Engineer: The target is a DUF3343 domain-containing protein from unclassified Bacillota. Its sequence: MERYLLVARSITHAQQMMKVLDRAGIRTRVLRASAELTGRGCGYTLEVAERNYAAAIRRLQDAQVEPVKIVRR

The starting binder is a nanobody, numbered sequentially along its chain: QVQLQESGGGLVQPGGSLRLSCSASGSLTNIIAMGWYRQALGKQRELVANIFSGGAILYIDSVKGRFTISRDNAKNMVYLQMNSLKPEDTAVYFCNAEIYLSPRSTETYNYWGQGTQVTVSS

Predicted complex (target, then binder):
């Protein structure tokens, strides 16, 4: 079972991403992001299931609220 | 019009607990999220926790594991259970509801309560 982590720049960015995905009916789970994962200070990630990934990315692109990094797990 | 009313604030010792409640009067439609913000003296208002209409929950790092947000849709209530309180949690806590202005709009509006004081002091 594969998951994607959509890395947010800040808590405000994470809130905006969550608003977009929630309106689209896409389930997310919020996880802490380590500095190693973000390439900067600690931050927030939204975990989405593989089956929802394409839809999630399209919605975030359309809303111009794209993650700063995407990590597959 | 929607009005939000907080209750449950007060004075508590470090390590103590409080449960904040927020009731919404009126009809909330097109809800994005309901949640709690706080403002300490001399600081800007900051998010504490949000619960989105689809059920996703966001906590700031400083409260994760200590605070629990929940919502009772039947009663139009949102709650914040605050455990293991610390002096740095001292602030006025505000209930917030964010909505879309219409089902097809991307414009949003925020409703705010008047706030309830939480003081954590020995």
């Amino acid at each position: 079972m594969e998951r994607y982590l959509l890395v947010a720049r800040s808590i405000t960015h994470a809130q905006q991403m969550m608003k977009v995905l929630d309106r689209a009916g896409i389930r997310t789970r919020v996880l802490r992001a380590s500095a190693e994962l973000t390439g900067r200070g600690c931050g927030y990630t939204l975990e989405v299931a593989e089956r929802n990934y394409a839809a999630a990315i399209r919605r975030l692109q359309d809303a111009q609220v794209e993650p700063v990094k995407i990590v597959r797990r | 019009q929607v009005q939000l009313q907080e209750s449950g604030g007060g004075l508590v010792q470090p390590g103590g607990s409080l449960r904040l409640s927020c009731s919404a009067s009126g009809s909330l439609t097109n809800i994005i999220a309901m949640g709690w913000y706080r403002q300490a003296l001399g600081k800007q208002r900051e998010l504490v926790a949000n619960i989105f209409s689809g059920g996703a929950i966001l906590y700031i790092d400083s409260v994760k594991g200590r605070f629990t947000i929940s919502r009772d849709n039947a009663k139009n209530m949102v709650y914040l259970q605050m455990n293991s309180l610390k002096p740095e949690d001292t602030a006025v806590y505000f209930c917030n509801a964010e909505i879309y202005l219409s089902p097809r709009s991307t414009e949003t509006y925020n409703y705010w309560g008047q706030g309830t004081q939480v003081t954590v002091s020995s």

Analyst: All the structures and binding effects here are model predictions, and none is an experimental measurement.

Engineer: Is binding enhanced by leucine in place of Tyr100, in the binder's CDR3 loop?

Analyst: Yes, it is predicted to be enhanced over the starting design. Leucine rests against the target's Arg23, as tyrosine does, and either can cover the hydrocarbon part of an arginine. The binder's Gly55 gains a backbone hydrogen bond to the target's Asp22, while its Ser105 loses one to Arg23. That trade doesn't clearly explain the gain, but this mutant becomes the best design so far.

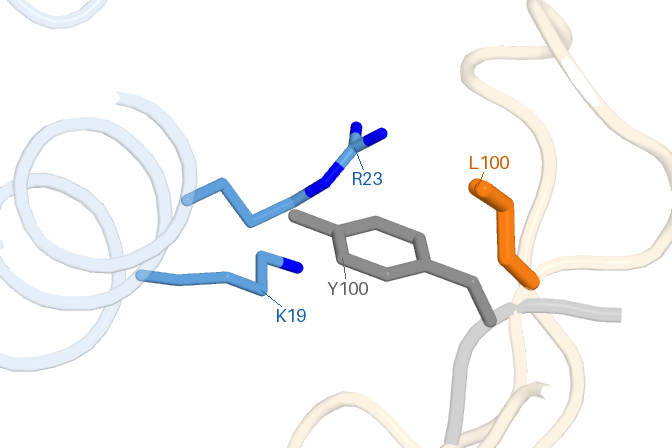
Leucine in place of Tyr100 near Lys19 and Arg23, with the old side chain gray, the new one orange and target residues blue. Here and below, any dashes link polar atoms that lie close in one sampled model; the text follows the consensus of the predictions, so the two can differ.

Engineer: How would you classify binding with glycine in place of Ser102, also in CDR3: increased, decreased or unchanged?

Analyst: Essentially unchanged, in the prediction. Neither residue makes lasting contact with the target, so removing the side chain probably costs the interface little. Ser102 stays.

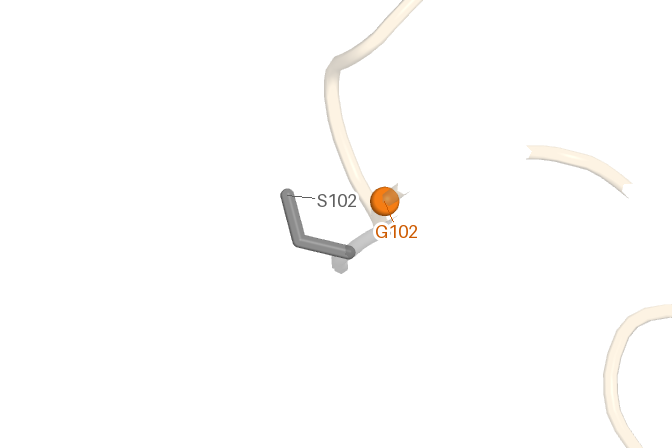
Glycine in place of Ser102, with no target residue close enough to draw.

Engineer: Should tyrosine in place of Ala56, in CDR2, bind worse than the best design so far?

Analyst: Yes, it is predicted to bind far worse. Alanine sits against the target's Asp22 and hydrogen-bonds to it through the backbone. With tyrosine, no reliable binding arrangement emerges. I infer that there is too little room for a large ring, and Ala56 stays.

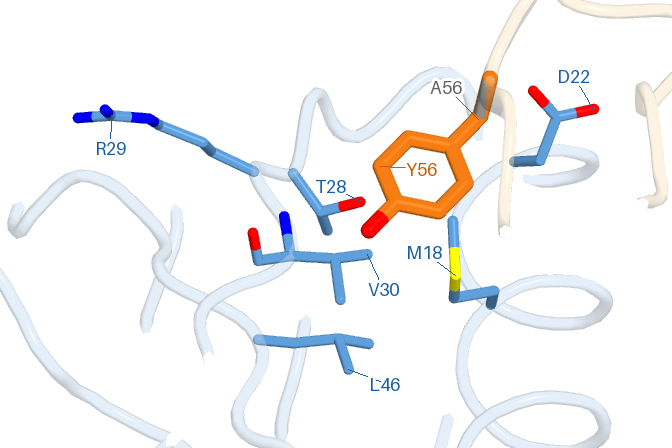
Tyrosine in place of Ala56, laid onto the earlier pose near Met18, Asp22, Thr28 and Val30.

Engineer: Does valine in place of Leu58, in CDR2, enhance binding?

Analyst: No, predicted binding is greatly diminished. Leucine lies on a largely hydrophobic patch formed by the target's Ile11, Gln15, Met18 and Val30, whereas the valine mutant has no dependable placement. Valine is also hydrophobic, but it is shorter and branches next to the backbone, so it probably cannot reach across the patch. Leu58 stays.

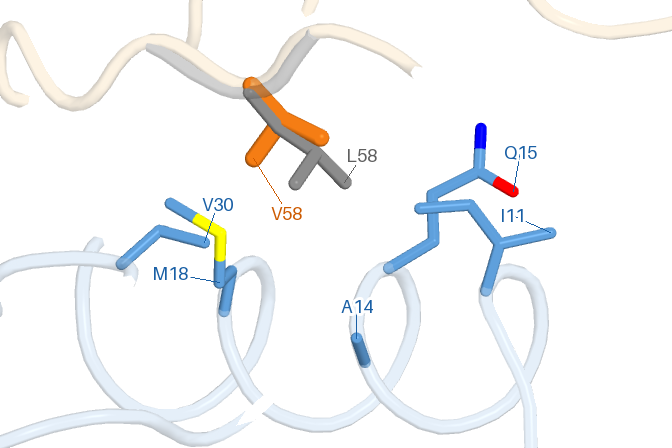
Valine in place of Leu58, laid onto the earlier pose near Ile11, Gln15, Met18 and Val30.

Engineer: How would you classify the effect of serine in place of Ala56?

Analyst: Predicted binding is increased. Serine keeps alanine's close contact and backbone hydrogen bond with the target's Asp22, and its hydroxyl adds a hydrogen bond to the same residue. A small polar group seems to suit this tight spot beside a carboxylate. Ser56 joins Leu100 in the best design so far.

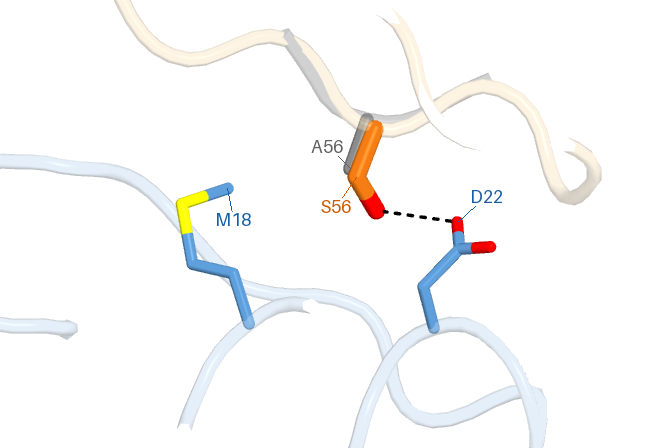
Serine in place of Ala56, near Met18 and Asp22.

Engineer: Would threonine in place of Ile32, in CDR1, bind worse than that design?

Analyst: No, it is expected to bind about the same. Isoleucine leans on the target's Lys19 and Arg23, while threonine only grazes Lys19. Losing that contact without a clear penalty suggests that isoleucine's bulk contributes little. With no gain either, Ile32 stays.

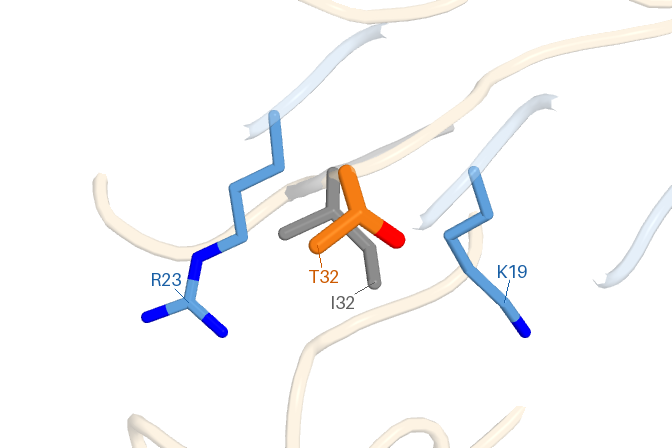
Threonine in place of Ile32, near Lys19 and Arg23.

Engineer: Is binding enhanced by tyrosine in place of Ile32 together with leucine in place of Ile57, in CDR2?

Analyst: No, it is predicted to be diminished. Tyrosine keeps the contacts with the target's Lys19 and Arg23 and adds a hydrogen bond to the Lys19 backbone. Either residue at 57 only brushes the target's Met18 and Val30. Elsewhere, the binder's Asp61 loses its packing against the target's Arg32. An extra hydrogen bond is no guarantee of improvement, though I can't separate the two mutations. Neither is kept.

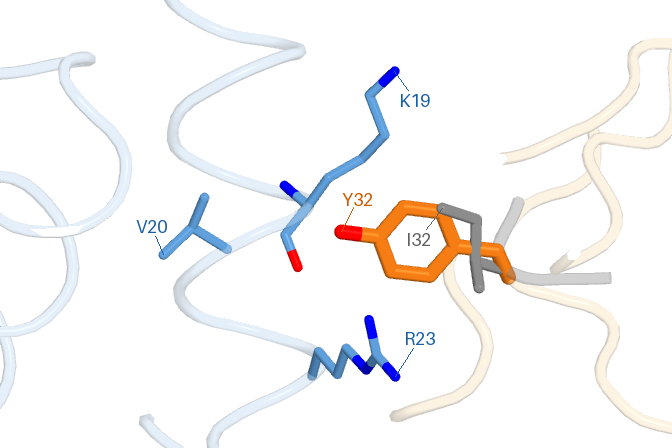
Tyrosine in place of Ile32, near Lys19, Val20 and Arg23.

Engineer: What about glutamine in place of Ile32 with leucine in place of Tyr59, in CDR2: increased, decreased or unchanged?

Analyst: Decreased, according to the model. Glutamine still lies against the target's Lys19 and Arg23, and position 59 hardly meets the target's Tyr44 before or after. The binder's Gly55 and Ser56 lose their hydrogen bonds to Asp22. New ones link its Ser53 to Asp22, Ser56 to the target's Thr28 backbone, and the Ser105 backbone to Arg23. This reshuffling doesn't show which mutation is responsible, and both are dropped.

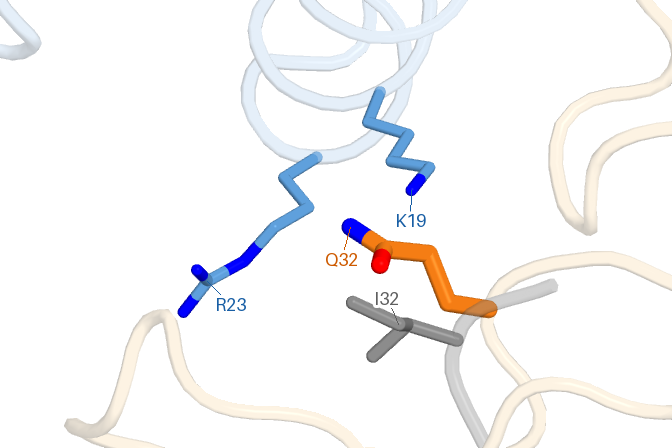
Glutamine in place of Ile32, near Lys19 and Arg23.

Engineer: Should we expect worse binding from arginine in place of Glu98 plus tyrosine in place of Leu100, both in CDR3?

Analyst: Yes, far worse in the prediction. Glu98 forms a salt bridge with the target's Lys19, and Leu100 rests on Arg23, but the mutant yields no trustworthy complex. Arginine would put a positive charge beside a lysine, and the starting design accommodates Tyr100, so I suspect the charge reversal, although it isn't tested alone. Neither mutation is kept.

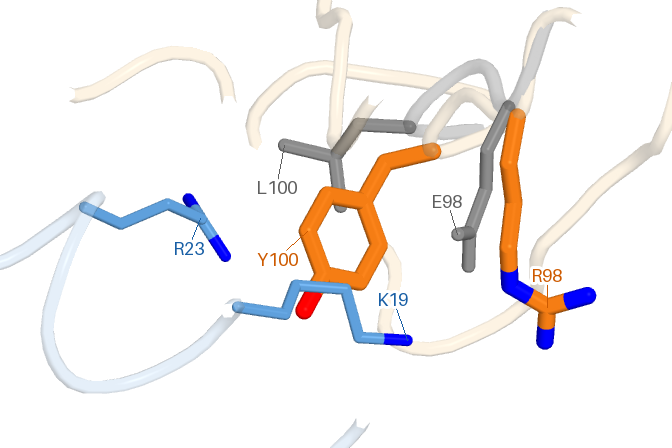
Arginine in place of Glu98 and tyrosine in place of Leu100, laid onto the earlier pose near Lys19 and Arg23.

Engineer: Is binding enhanced by histidine in place of Asn50 and glutamine in place of Gly54, both in CDR2?

Analyst: No, modelled binding is greatly diminished. Histidine hydrogen-bonds to the target's Gln15, as asparagine does. Glutamine keeps glycine's backbone hydrogen bond to the target's Asp22 and adds side-chain contact there. These contacts don't explain the loss or single out either mutation. Asn50 and Gly54 stay.

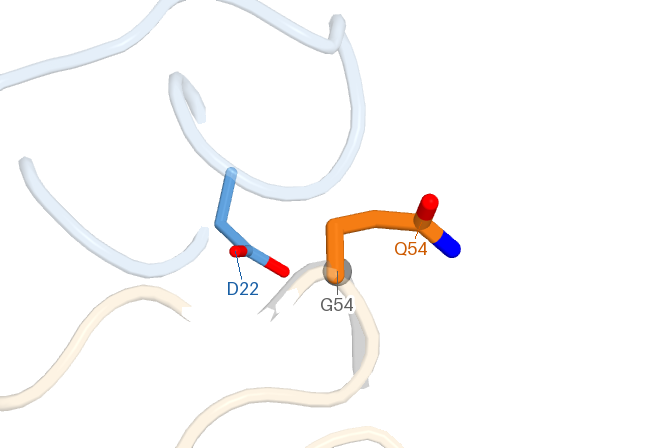
Glutamine in place of Gly54, near Asp22.

Engineer: How would you classify tryptophan in place of Ile32 combined with methionine in place of Tyr59?

Analyst: Predicted binding is greatly decreased. Tryptophan meets the target's Lys19 and Arg23, as isoleucine does, and methionine, like tyrosine, scarcely reaches Tyr44. The binder's Gly55 and Ser56 lose their hydrogen bonds to Asp22, while its Ser53 gains one, and the backbones of its Ser102 and Pro103 bond to Arg23. A bulky ring may nudge the loops, but the mutation at 59 could also be responsible. Both are dropped.

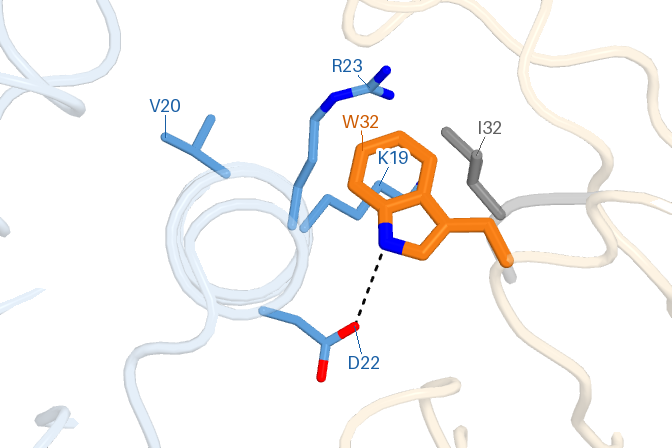
Tryptophan in place of Ile32, near Lys19, Asp22 and Arg23.

Engineer: With Ser56 now present, should valine in place of Leu58 bind worse than the best design so far?

Analyst: Yes, it is again predicted to bind far worse. Leucine covers the target's Ile11, Gln15, Met18 and Val30, and with valine the model cannot place the binder convincingly. The repeat supports the idea that this position needs reach. Leu58 stays.

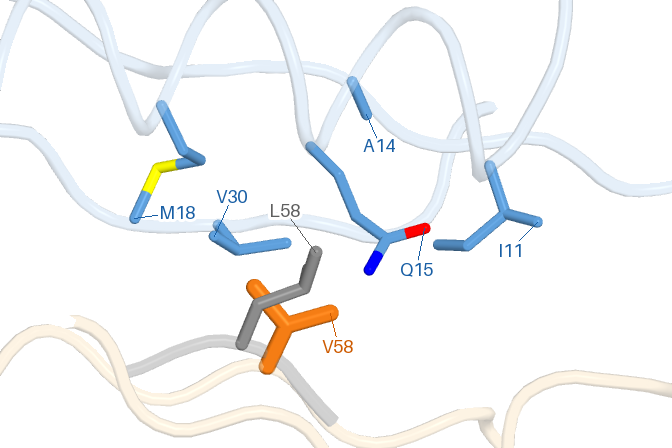
Valine in place of Leu58, near Ile11, Gln15, Met18 and Val30.

Engineer: Does leucine in place of Tyr59 enhance binding on its own?

Analyst: No, predicted binding is diminished. Both residues only skim the target's Tyr44, so direct contacts don't explain it. The tyrosine may instead support the binder's own structure next to Leu58. This mutation could account for the loss in the earlier pairing with Gln32. Tyr59 stays.

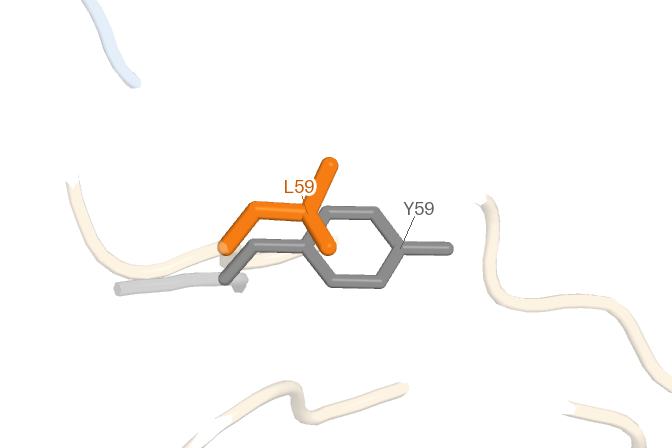
Leucine in place of Tyr59, with no target residue close enough to draw.

Engineer: Is binding increased, decreased or unchanged with arginine in place of Gly54 and methionine in place of Leu100?

Analyst: It is computed to be about unchanged. Arginine preserves the backbone hydrogen bond to the target's Asp22 and lies against Asp22 and Arg23. Methionine takes over leucine's contact with Arg23, and the binder's Ser53 gains a hydrogen bond to Asp22. Position 54 can apparently hold a long side chain, which casts some suspicion on His50 in the earlier pair. Neither mutation is carried forward.

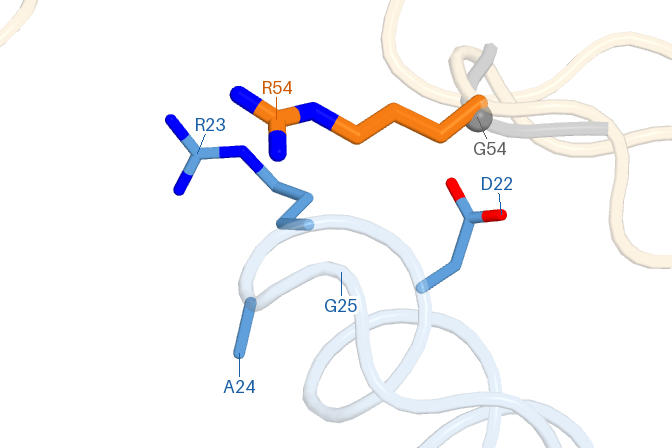
Arginine in place of Gly54, near Asp22 and Arg23.

Engineer: Should lysine in place of Phe52, in CDR2, bind worse?

Analyst: Yes, predicted binding is far worse. The phenylalanine ring lies across Met18, Lys19 and Asp22 on a target helix, and with lysine no credible binding mode appears. Lysine might pair with Asp22, but it gives up a broad hydrophobic face and brings positive charge near Lys19, which probably costs more. Phe52 stays.

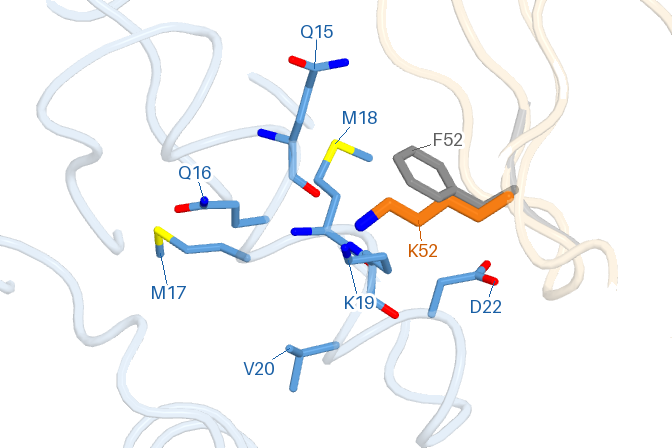
Lysine in place of Phe52, laid onto the earlier pose near Met18, Lys19 and Asp22.

Engineer: Is binding enhanced by alanine in place of Ile32 together with tyrosine in place of Leu100?

Analyst: Yes, the model predicts it is enhanced. Alanine keeps contact with the target's Lys19 but lets go of Arg23, while tyrosine spans both, where leucine meets only Arg23. The binder's Gly55 and Ser56 lose their hydrogen bonds to Asp22, and Ser56 bonds to the target's Thr28 backbone instead. The binder's Leu58 now reaches Tyr44, and its Pro103 backbone bonds to Arg23.

Since leucine is preferred at 100 when Ile32 is present, a smaller residue at 32 may give the ring room. The credit belongs to the pair, and both join Ser56 in the best design so far.

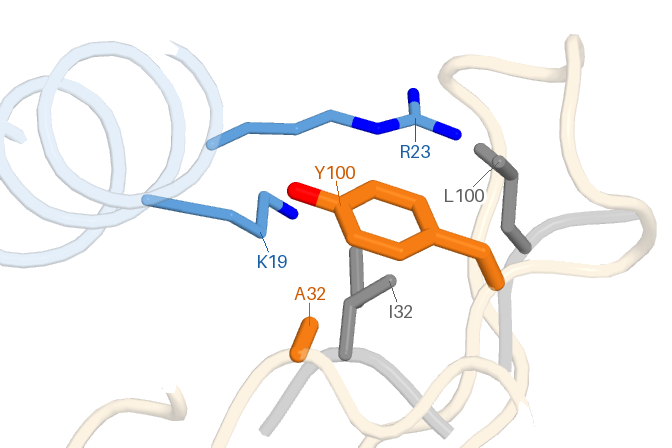
Alanine in place of Ile32 and tyrosine in place of Leu100, near Lys19 and Arg23.

Engineer: How would you classify phenylalanine in place of Leu58?

Analyst: Predicted binding is essentially unchanged. The ring covers the same target residues as leucine: Ile11, Gln15, Met18, Val30 and Tyr44. The binder's Phe52 gains contact with Gln15, and its Gly55 and Ser56 regain backbone bonds to Asp22. In exchange, its Tyr37 and Ser56 lose hydrogen bonds to Gln15 and Thr28, respectively, and its Leu47 leaves Ile11. The patch seems to accept a larger hydrophobic group without rewarding it, so Leu58 stays.

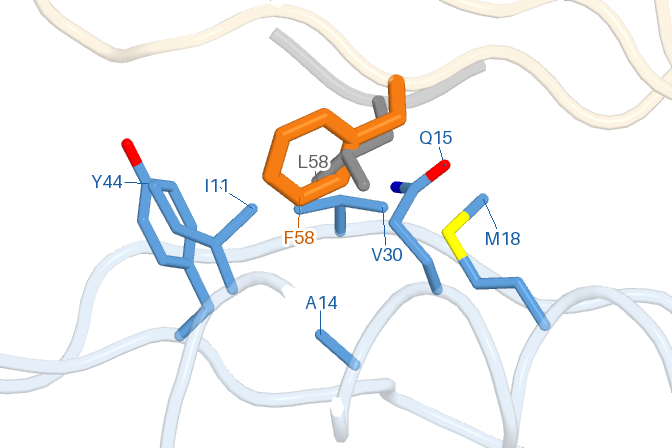
Phenylalanine in place of Leu58, near Ile11, Gln15, Met18, Val30 and Tyr44.

Engineer: Should serine in place of Leu58 bind worse than the best design so far?

Analyst: Yes, it is expected to bind far worse. Serine hydrogen-bonds to the target's Gln15 and touches Met18 and Val30, but no longer reaches Ile11 or Tyr44. The binder also loses Ala32's contact with Lys19, Tyr37's hydrogen bond to Gln15 and Ser53's backbone bond to Asp22. A polar bond apparently cannot replace hydrophobic coverage here. Leu58 stays.

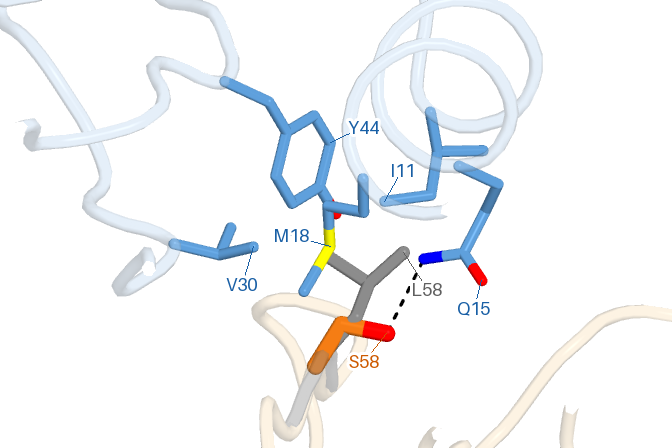
Serine in place of Leu58, near Ile11, Gln15, Met18, Val30 and Tyr44.

Engineer: Is binding enhanced by tryptophan in place of Ser105, in CDR3?

Analyst: No, predicted binding is greatly diminished. Ser105 hydrogen-bonds to the target's Arg23 through its backbone, and the tryptophan mutant has no well-defined position on the target. A backbone bond needs no particular side chain, so the contacts leave the cause open, though the large ring may reshape the loop. Ser105 stays.

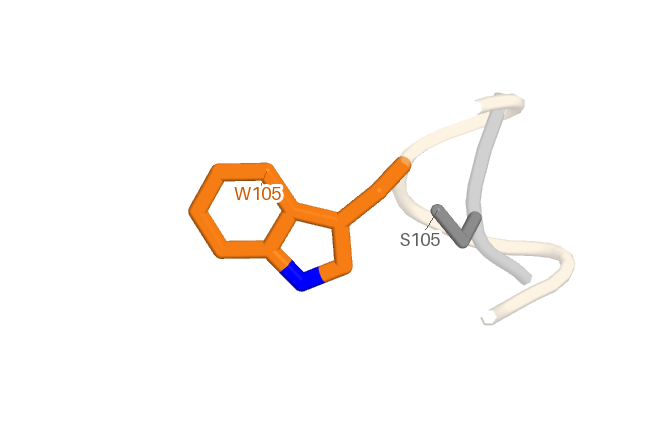
Tryptophan in place of Ser105, laid onto the earlier pose, with no target residue close enough to draw.

Engineer: Which design comes out best overall?

Analyst: The one with alanine in place of Ile32 and serine in place of Ala56, with the original Tyr100 restored. It is predicted to bind far better than the starting design, and its interface is modelled with confidence.

Its sequence: QVQLQESGGGLVQPGGSLRLSCSASGSLTNIAAMGWYRQALGKQRELVANIFSGGSILYIDSVKGRFTISRDNAKNMVYLQMNSLKPEDTAVYFCNAEIYLSPRSTETYNYWGQGTQVTVSS

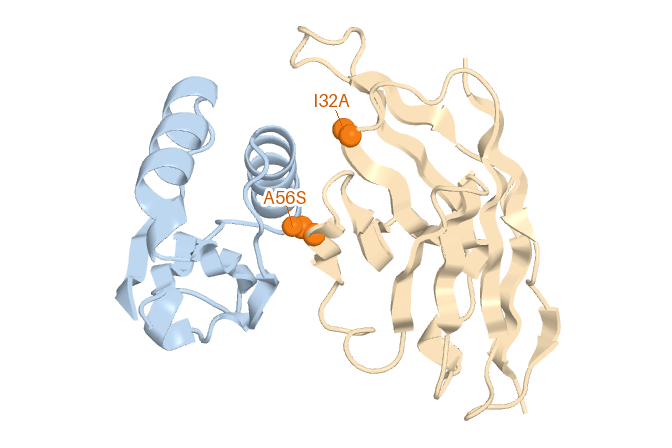
The final complex, with the target pale blue, the binder pale orange and side chains that differ from the start as orange spheres.

Engineer: What does this target want from a binder?

Analyst: The predictions favor hydrophobic coverage from CDR2. Binder position 58 needs leucine or phenylalanine over the target's Ile11, Gln15, Met18, Val30 and Tyr44, and Phe52 is favored across Met18, Lys19 and Asp22. Beside Asp22, where the binder's Ser53 and Gly54 make backbone hydrogen bonds, a small polar serine at 56 does best. At the target's Lys19 and Arg23, the favored combination is an acidic Glu98, a small Ala32 and an aromatic Tyr100, with the CDR3 backbone bonding to Arg23.

The binder's framework contributes too, though no mutation tests it. Tyr37 hydrogen-bonds to the target's Gln15, Leu47 and Ile60 cover its Ile11, and Asp61 forms a salt bridge with its Arg32.

The predictions disfavor short side chains at binder position 58, lysine at 52, large rings at 56 or 105, and leucine in place of Tyr59. Arginine at 98, histidine at 50 and large rings at 32 are also suspect, though each appears only alongside another mutation.